Edits to a minibinder against a YwqJ-like deaminase

The starting design was a helical minibinder of 63 residues, modelled against a YwqJ-like deaminase from Bacillus pumilus.

Target sequence: MGATETGKRIDYLRNKYGTISSKELNERINLRGETMKELNKLKDSGISKKKMGPAFAGVYDKQTGKYSYAINDYDGKLPDFHPLINAKYDKMPKEVIDSYTFTKGAGSHAEVIALNKALKANPDASLDNFILNVVRTGQSRVKSAGMMFPRCPHCAYLTDGSKIITEVPKNVK

Starting binder sequence: QDALEIFKKMKKNGYSIEDIINIPDFHIALSNLSPEEFNEFLKKMPKEDKDKLLTKIDKELKQ

Modelled complex:
């Protein structure tokens, strides 16, 4: 059975990616669609590529069914962070801080800003309520809109506890 | 259901087959399928898209 060509392919996929419930997979599918819908609205708004930046994030709250969205905040003031994000920011290990110097500072990326919005909209939520999607806005010819955008090490730390659909799930071992 | 829905929804949103086959959720959806369901899904893909998907999986499997 596992010796068939199809069986080998499925065994490989299960080993590499794992499985998740149909409910969660549907939630991730819907978040991908809603993220692209909102990105297209943003692009249609006449925003410049410079102001929009390279990343767009969507966050789904599994408890409330609400979505939150953000772009990078390179030139703006960092928002007041929800206590859960502040706690992670205060505890970030020096090796994580030093592992990445490209950003102006931790918390400036779309995924952290979108997560912060979602937490403020549902202040008593735990981080595992949320599913995150981070996509490219399409600023270059080779990095089209909607392509996956991996979290930087700082943002990976700050958002840890929530699921991210642009990376292999942690339960794949 | 889920793999076909991801494929259709992403195609509707302007994603290329190359974009779709590089997202983890698509492969997770495939991993949830029985062998029979996997083969039925492949029958519903355009031939060019199916060939690109299988080439990617088979190349990675052989590594």
């Amino acid at each position: 059975m596992g010796a068939t060509e199809t069986g080998k392919r499925i065994d490989y996929l299960r080993n590499k990616y794992g499985t998740i419930s149909s409910k969660e997979l549907n939630e991730r599918i819907n978040l991908r669609g809603e993220t692209m819908k909102e990105l297209n609205k943003l692009k249609d708004s006449g925003i410049s590529k410079k102001k929009m930046g390279p990343a767009f994030a969507g966050v789904y709250d599994k408890q409330t069914g609400k979505y939150s969205y953000a772009i990078n905040d390179y030139d703006g003031k960092l928002p007041d962070f929800h206590p859960l994000i502040n706690a992670k920011y205060d505890k970030m290990p020096k090796e994580v801080i030093d592992s990445y110097t490209f950003t102006k500072g931790a918390g400036s990326h779309a995924e952290v800003i979108a997560l912060n919005k979602a937490l403020k909209a549902n202040p008593d939520a735990s981080l595992d309520n949320f599913i995150l999607n981070v996509v490219r806005t399409g600023q270059s010819r080779v990095k089209s809109a909607g392509m996956m955008f991996p979290r930087c090490p700082h943002c990976a730390y700050l958002t840890d506890g929530s699921k991210i659909i642009t990376e292999v799930p942690k339960n794949v071992k | 259901q889920d793999a076909l829905e991801i494929f259709k929804k992403m195609k509707k949103n302007g994603y290329s087959i190359e974009d779709i086959i590089n997202i983890p959720d698509f492969h997770i959806a495939l991993s949830n399928l029985s062998p029979e369901e996997f083969n039925e899904f492949l029958k519903k893909m355009p031939k060019e898209d199916k060939d690109k998907l299988l080439t990617k999986i088979d190349k990675e499997l052989k590594q």

Binder helices 4 and 5 lay against the target helix carrying Arg9, Tyr12 and Leu13. Binder helix 3 reached target Leu13, Tyr17, Ile20 and Arg28, while helix 1 and the following loop met target Ile29 and Met36. All structures and binding effects described here were computed, and none was measured. Each step edited the best design so far and was compared with it.

Step 1. Glutamate in place of Asp25 and arginine in place of Lys59 were favored by the calculation, and both were kept. In helix 3, Glu25 preserved the salt bridges to target Arg28 and Arg32 and added packing on target Leu25 and Ile29. Its extra methylene plausibly supplied nonpolar contact without sacrificing charge. Position 59 made no steady contact with either side chain, although neither edit was tested alone.

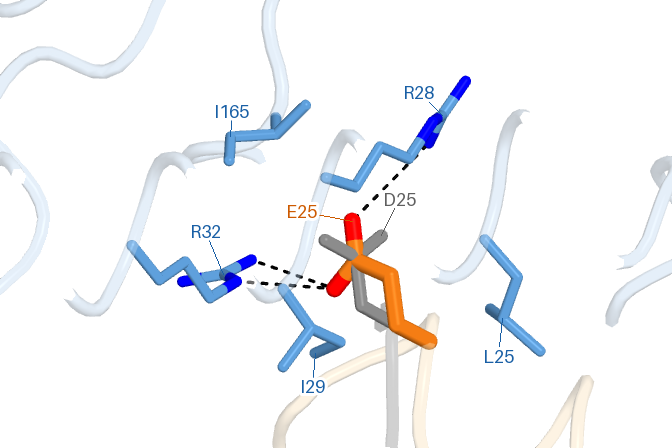
Glutamate (orange) in place of Asp25 (gray), with target Leu25, Arg28, Ile29 and Arg32 in blue. Each close-up shows one of several predicted models, with close polar atoms joined by dashes; the text follows the consensus of the predictions, so the two can differ.

Step 2. With phenylalanine in place of Ile6 and lysine in place of Asn32, the design was predicted to bind better, and both edits were carried forward. In helix 1, Phe6 retained contact with target Ile29 but not Leu25. Asn32 had by now only grazed the target, whereas the longer Lys32 hydrogen-bonded to the backbone of target Ile20 and rested on Leu25, which may have helped.

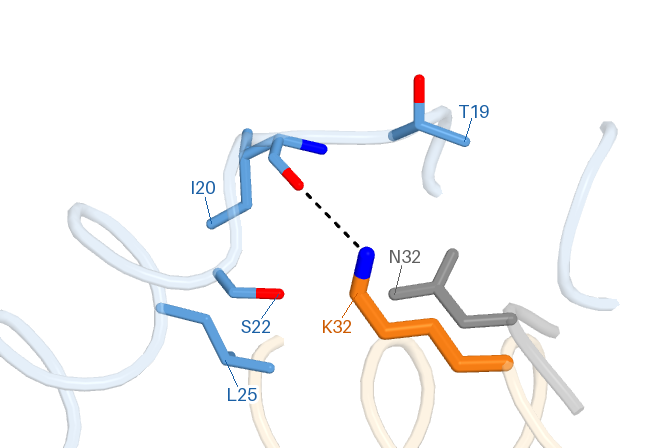
Lysine in place of Asn32, near target Ile20, Ser22 and Leu25.

Step 3. Leucine in place of Ile28 and arginine in place of Glu60 were strongly disfavored by the calculation and were dropped. Leu28, in helix 3, still touched target Tyr17 and Ile20 but lost Leu25. In helix 5, Arg60 gave up a hydrogen bond to target Tyr12 and replaced the salt bridge to target Lys16 with a probably repulsive pairing of positive charges.

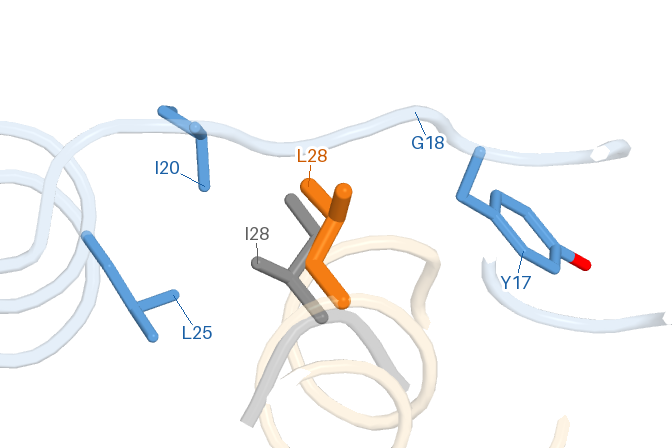
Leucine in place of Ile28, with target Tyr17, Ile20 and Leu25.

Step 4. Valine in place of Ile23 and arginine in place of Leu61 made binding far less likely, by the model, and were discarded. No reliable pose emerged. Ile23, in a loop, had lain against target Arg32, and Leu61 against target Lys8, Arg9 and Tyr12. Valine may have been too short, and arginine may have been repelled by its basic neighbors.

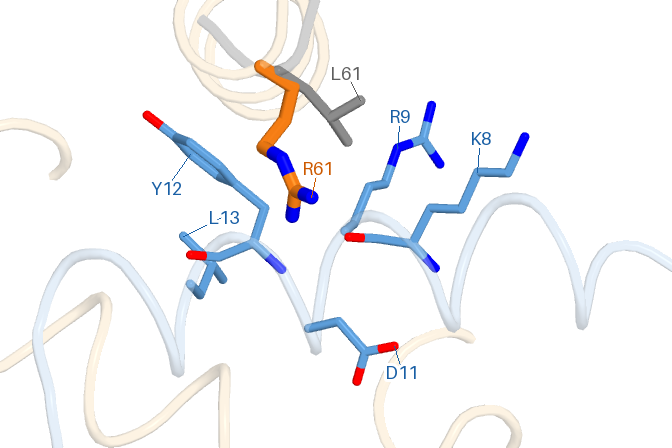
Arginine in place of Leu61, overlaid on the earlier pose beside target Lys8, Arg9 and Tyr12.

Step 5. A variant with phenylalanine in place of Lys32 and glutamate in place of Ile57 was predicted to bind far worse and was set aside. Its placement was uncertain. Phenylalanine could not reproduce lysine's hydrogen bond to the target Ile20 backbone. Glutamate put a charge where Ile57, in helix 5, had packed against target Arg9 and the nonpolar Leu13.

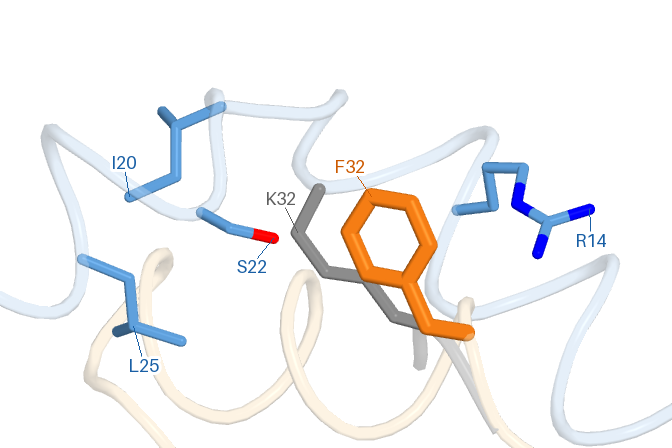
Phenylalanine in place of Lys32, near target Arg14, Ile20 and Leu25.

Step 6. The calculation strongly disfavored alanine in place of Ile57 with tyrosine in place of Glu60, so neither was kept. The binder again lacked a dependable pose. Alanine was probably too small to cover target Arg9 and Leu13, and neutral tyrosine could not form the salt bridge to target Lys16.

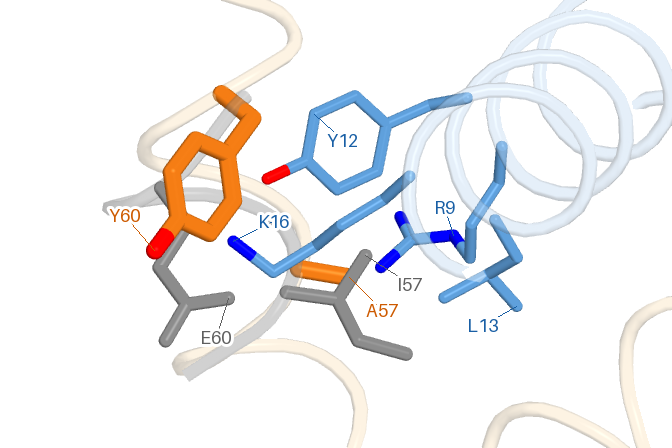
Alanine in place of Ile57 and tyrosine in place of Glu60, with target Arg9, Tyr12, Leu13 and Lys16.

Step 7. Glutamate in place of Asp19 and leucine in place of Ile28 were predicted to weaken binding and were not adopted. Position 19, in helix 2, merely traded glancing contact with target Ser144 and Met147 for glancing contact with Val168. Leu28 lost target Leu25, as in step 3, suggesting that isoleucine's branching fitted this patch better.

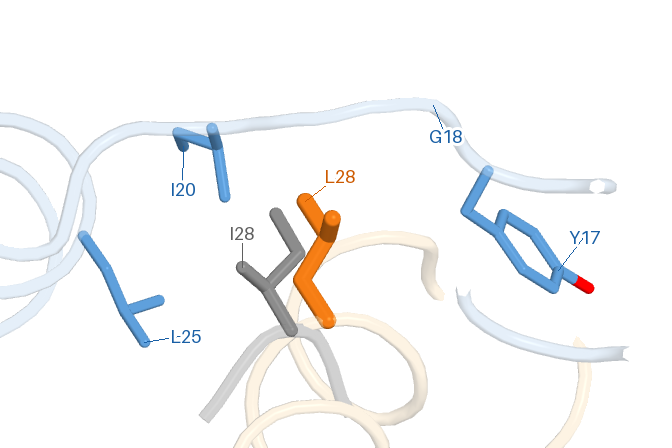
Leucine in place of Ile28, beside target Tyr17, Gly18, Ile20 and Leu25.

Step 8. Phenylalanine in place of Tyr15 and methionine in place of Leu61 left predicted binding about the same, and the best design so far stood. The loop residue Phe15 stayed on target Met36 but lost Gly146. Met61 covered target Lys8, Arg9 and Tyr12 as leucine had, consistent with their similar size and nonpolar character.

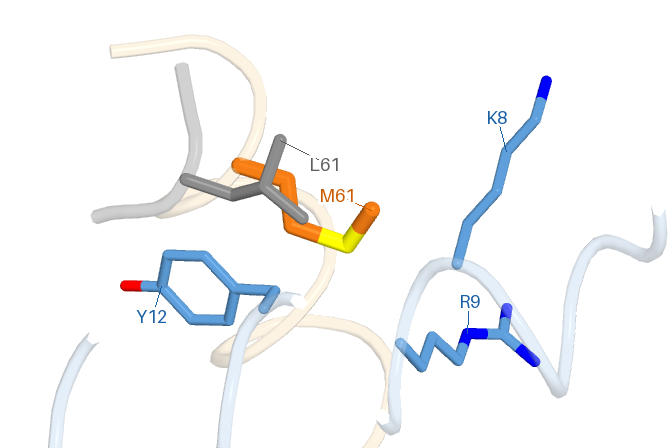
Methionine in place of Leu61, against target Lys8, Arg9 and Tyr12.

Step 9. With alanine in place of Phe6 and arginine in place of Glu25, binding was far less likely, by the model, and the pair was dropped. The binder could not be placed reliably. Alanine removed the ring that had touched target Ile29, while arginine presumably turned attraction to target Arg28 and Arg32 into repulsion.

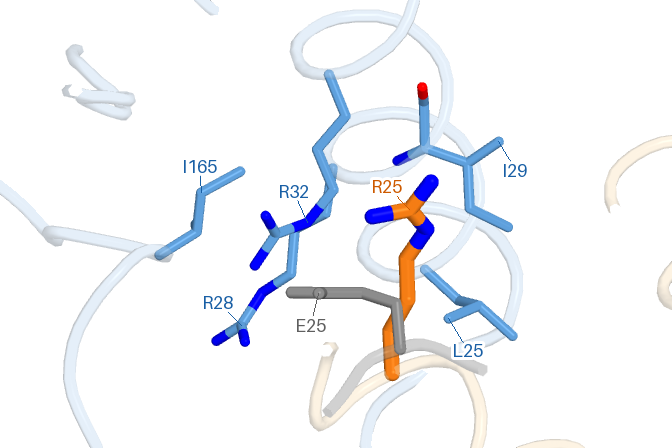
Arginine in place of Glu25, laid onto the earlier pose near target Arg28, Ile29 and Arg32.

Step 10. Arginine in place of Glu25, now with serine in place of Asp58, was also strongly disfavored by the calculation and discarded. No trustworthy pose was found. Besides reversing the charge facing target Arg28 and Arg32, the pair removed the carboxylate in helix 5 that had bridged to target Arg9.

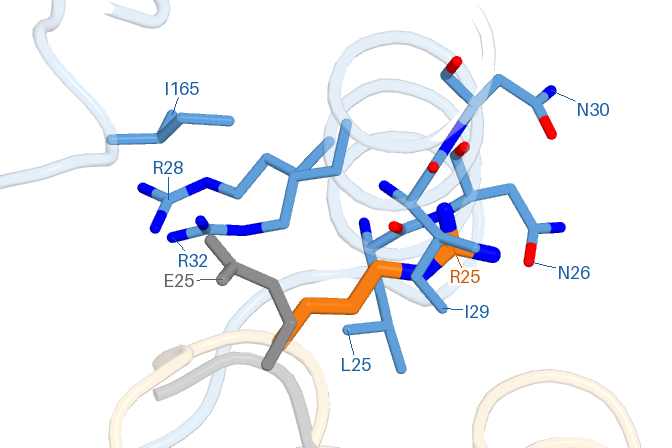
Arginine in place of Glu25, superposed on the earlier pose with target Leu25, Arg28 and Arg32.

Step 11. Methionine in place of Pro24 and tyrosine in place of Ile28 gave a design predicted to bind far worse, which was not retained. In helix 3, Met24 kept target Tyr17 and added Thr166, Glu167 and Val168, but Tyr28 lost target Leu25. Elsewhere, binder Lys9 lost its hydrogen bond to target Asn30, and binder Glu60 its salt bridge to target Lys16. The bulkier side chains may have shifted the whole binder.

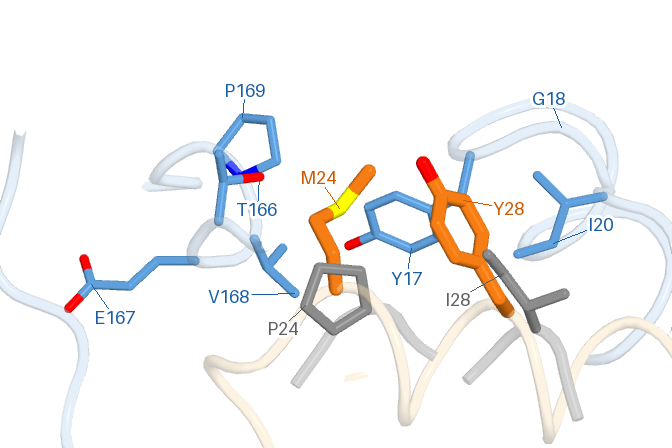
Methionine in place of Pro24 and tyrosine in place of Ile28, with target Tyr17, Ile20 and Thr166 to Pro169.

Step 12. The calculation was essentially indifferent to leucine in place of Asn13 with glutamate in place of Pro35, and neither was adopted. Leu13, in helix 1, kept target Met36 but lost Gly33. In helix 4, Glu35 left target Ile10, packed on Thr6 and Gly7, and hydrogen-bonded to Thr4 and the Gly7 backbone. Gains and losses may have cancelled.

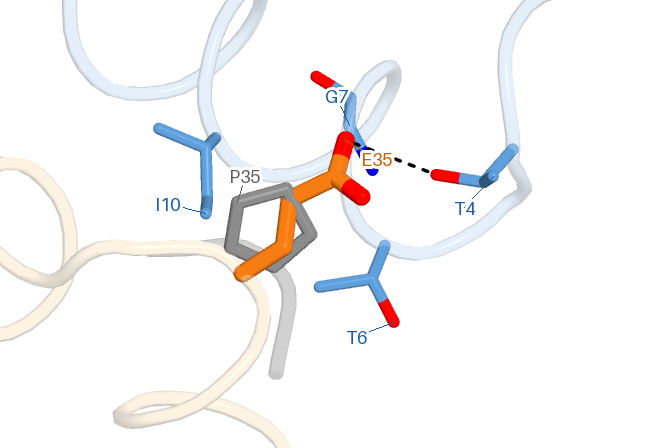
Glutamate in place of Pro35, near target Thr4, Thr6, Gly7 and Ile10.

Step 13. Leucine in place of Pro24 and alanine in place of Lys32 made the design far less likely to bind, by the model, and were dropped. The pose was unreliable. The compact, rigid proline had rested on target Tyr17 and may have helped shape the start of helix 3. Alanine lacked lysine's reach toward target Ile20 and Leu25.

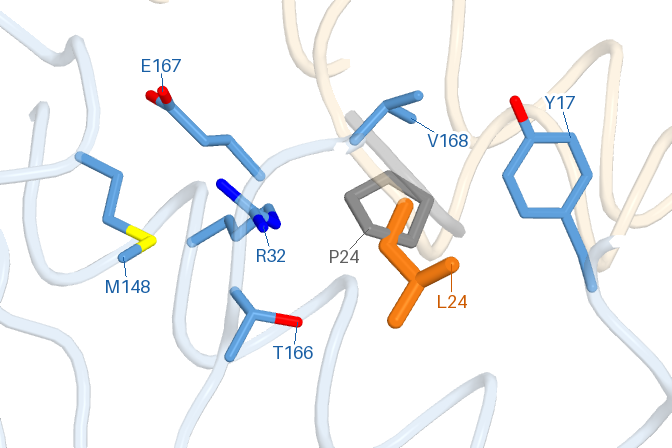
Leucine in place of Pro24, with target Tyr17, Arg32 and Met148.

Step 14. Predicted binding was far worse with lysine in place of Glu25 and methionine in place of Leu61, and the variant was discarded. It had no well-defined pose. Since Met61 had been tolerated in step 8, the likelier cause was another positive charge facing target Arg28 and Arg32.

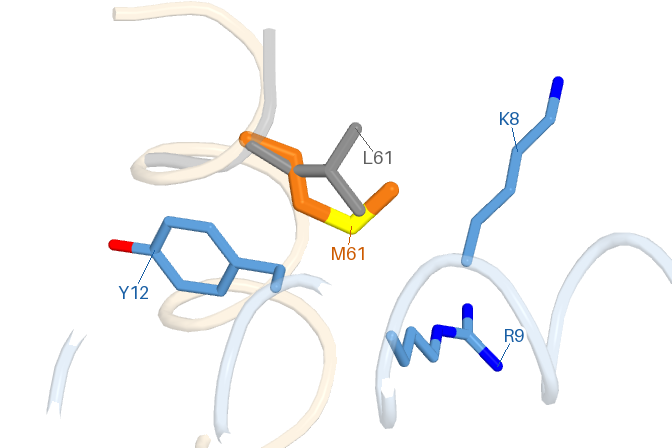
Methionine in place of Leu61, overlaid on the earlier pose near target Lys8, Arg9 and Tyr12.

Step 15. Aspartate in place of Asn39 and methionine in place of Leu61 were neither favored nor disfavored by the calculation, leaving the best design so far unchanged. Asp39, in helix 4, kept the hydrogen bond to target Thr6 and also packed against it. Met61 again preserved leucine's contacts, so both edits appeared conservative.

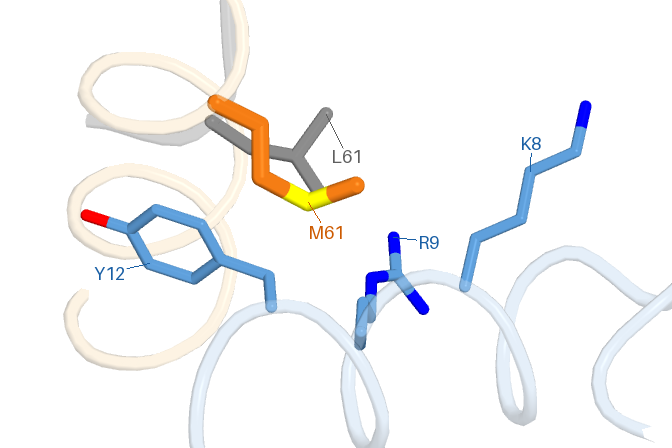
Methionine in place of Leu61, beside target Lys8, Arg9 and Tyr12.

Step 16. Valine in place of Leu54 and threonine in place of Glu60 were predicted to bind far worse and were not kept. The shorter Val54, in helix 5, only brushed target Arg9. Thr60 retained the hydrogen bond and packing with target Tyr12 but lost the salt bridge to Lys16, hinting that charge mattered there.

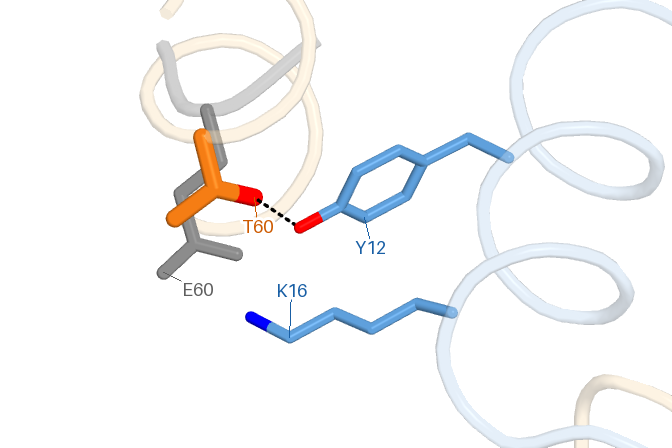
Threonine in place of Glu60, with target Tyr12 and Lys16.

Step 17. The calculation heavily disfavored methionine in place of Phe38 with lysine in place of Leu54, and both were dropped. Met38, in helix 4, still lay on target Thr6 and Ile10, so its contacts did not explain the result. Lys54 scarcely reached target Arg9, perhaps kept away by their like charges.

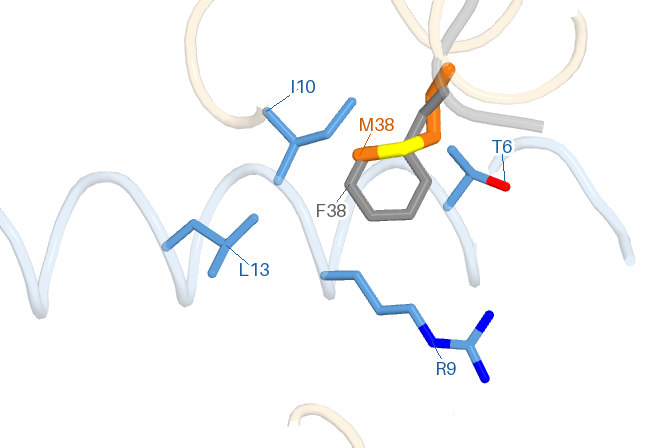
Methionine in place of Phe38, with target Thr6, Arg9, Ile10 and Leu13.

Step 18. With asparagine in place of Asp19 and methionine in place of Ile23, the design was predicted to bind far better, and both edits were kept. Neutral Asn19 settled on target Gly146, where aspartate had only skimmed the loop. The longer Met23 retained target Arg32 and reached Met148. Binder Tyr15 gained packing and a hydrogen bond to the backbone of target Arg32, although binder Lys32 left target Leu25. Closer fit around this target loop plausibly explained the gain, which could not be assigned to either edit alone.

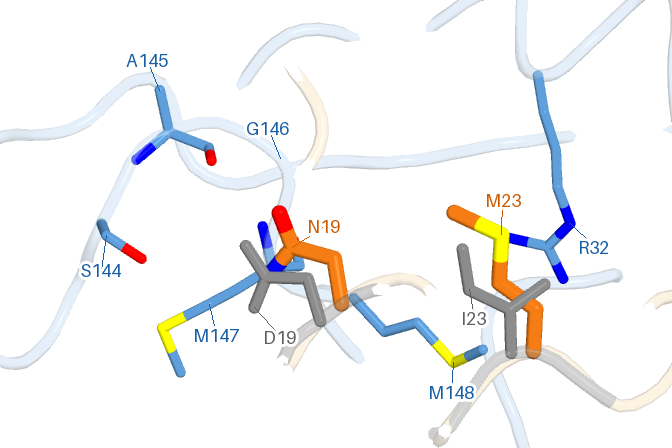
Asparagine in place of Asp19 and methionine in place of Ile23, with target Arg32, Gly146 and Met148.

The step 18 design was the best overall. It carried Phe6, Asn19, Met23, Glu25, Lys32 and Arg59, had a confidently modelled interface, and was predicted to bind far better than the start.

Final binder sequence: QDALEFFKKMKKNGYSIENIINMPEFHIALSKLSPEEFNEFLKKMPKEDKDKLLTKIDRELKQ

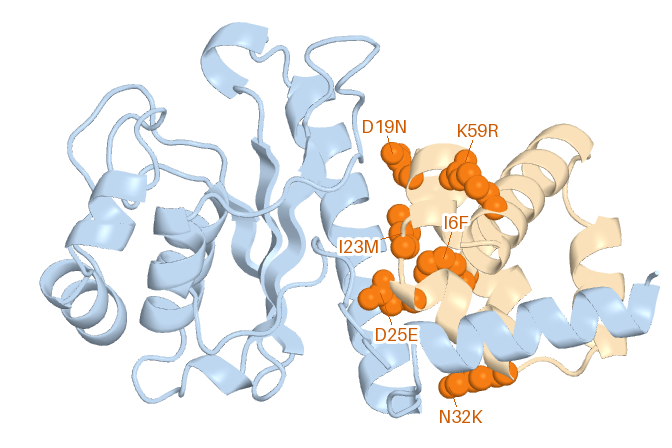
The final complex, with the target pale blue, the binder pale orange and side chains differing from the start as orange spheres.

Because edits came in pairs, preferences at single positions remained inferences. The predictions favored acidic binder residues opposite the target's basic ones: Glu25 against Arg28 and Arg32, Asp58 against Arg9, and Glu60 against Lys16. They favored nonpolar packing from binder Ile28 on target Ile20 and Leu25, from Leu54 and Ile57 around target Arg9 and Leu13, and from leucine or methionine at 61 beside target Tyr12. Binder Phe6, Pro24 and Phe38 covered target Ile29, Tyr17 and Ile10, respectively. Near target Arg32, Gly146 and Met148, the favored binder combination was Tyr15, neutral Asn19 and long, flexible Met23. The calculation disfavored variants that put positive charge at binder positions 25, 54, 60 or 61, removed the acid at 60, shortened the side chains at 23, 54 or 57, or replaced Pro24 or Ile28.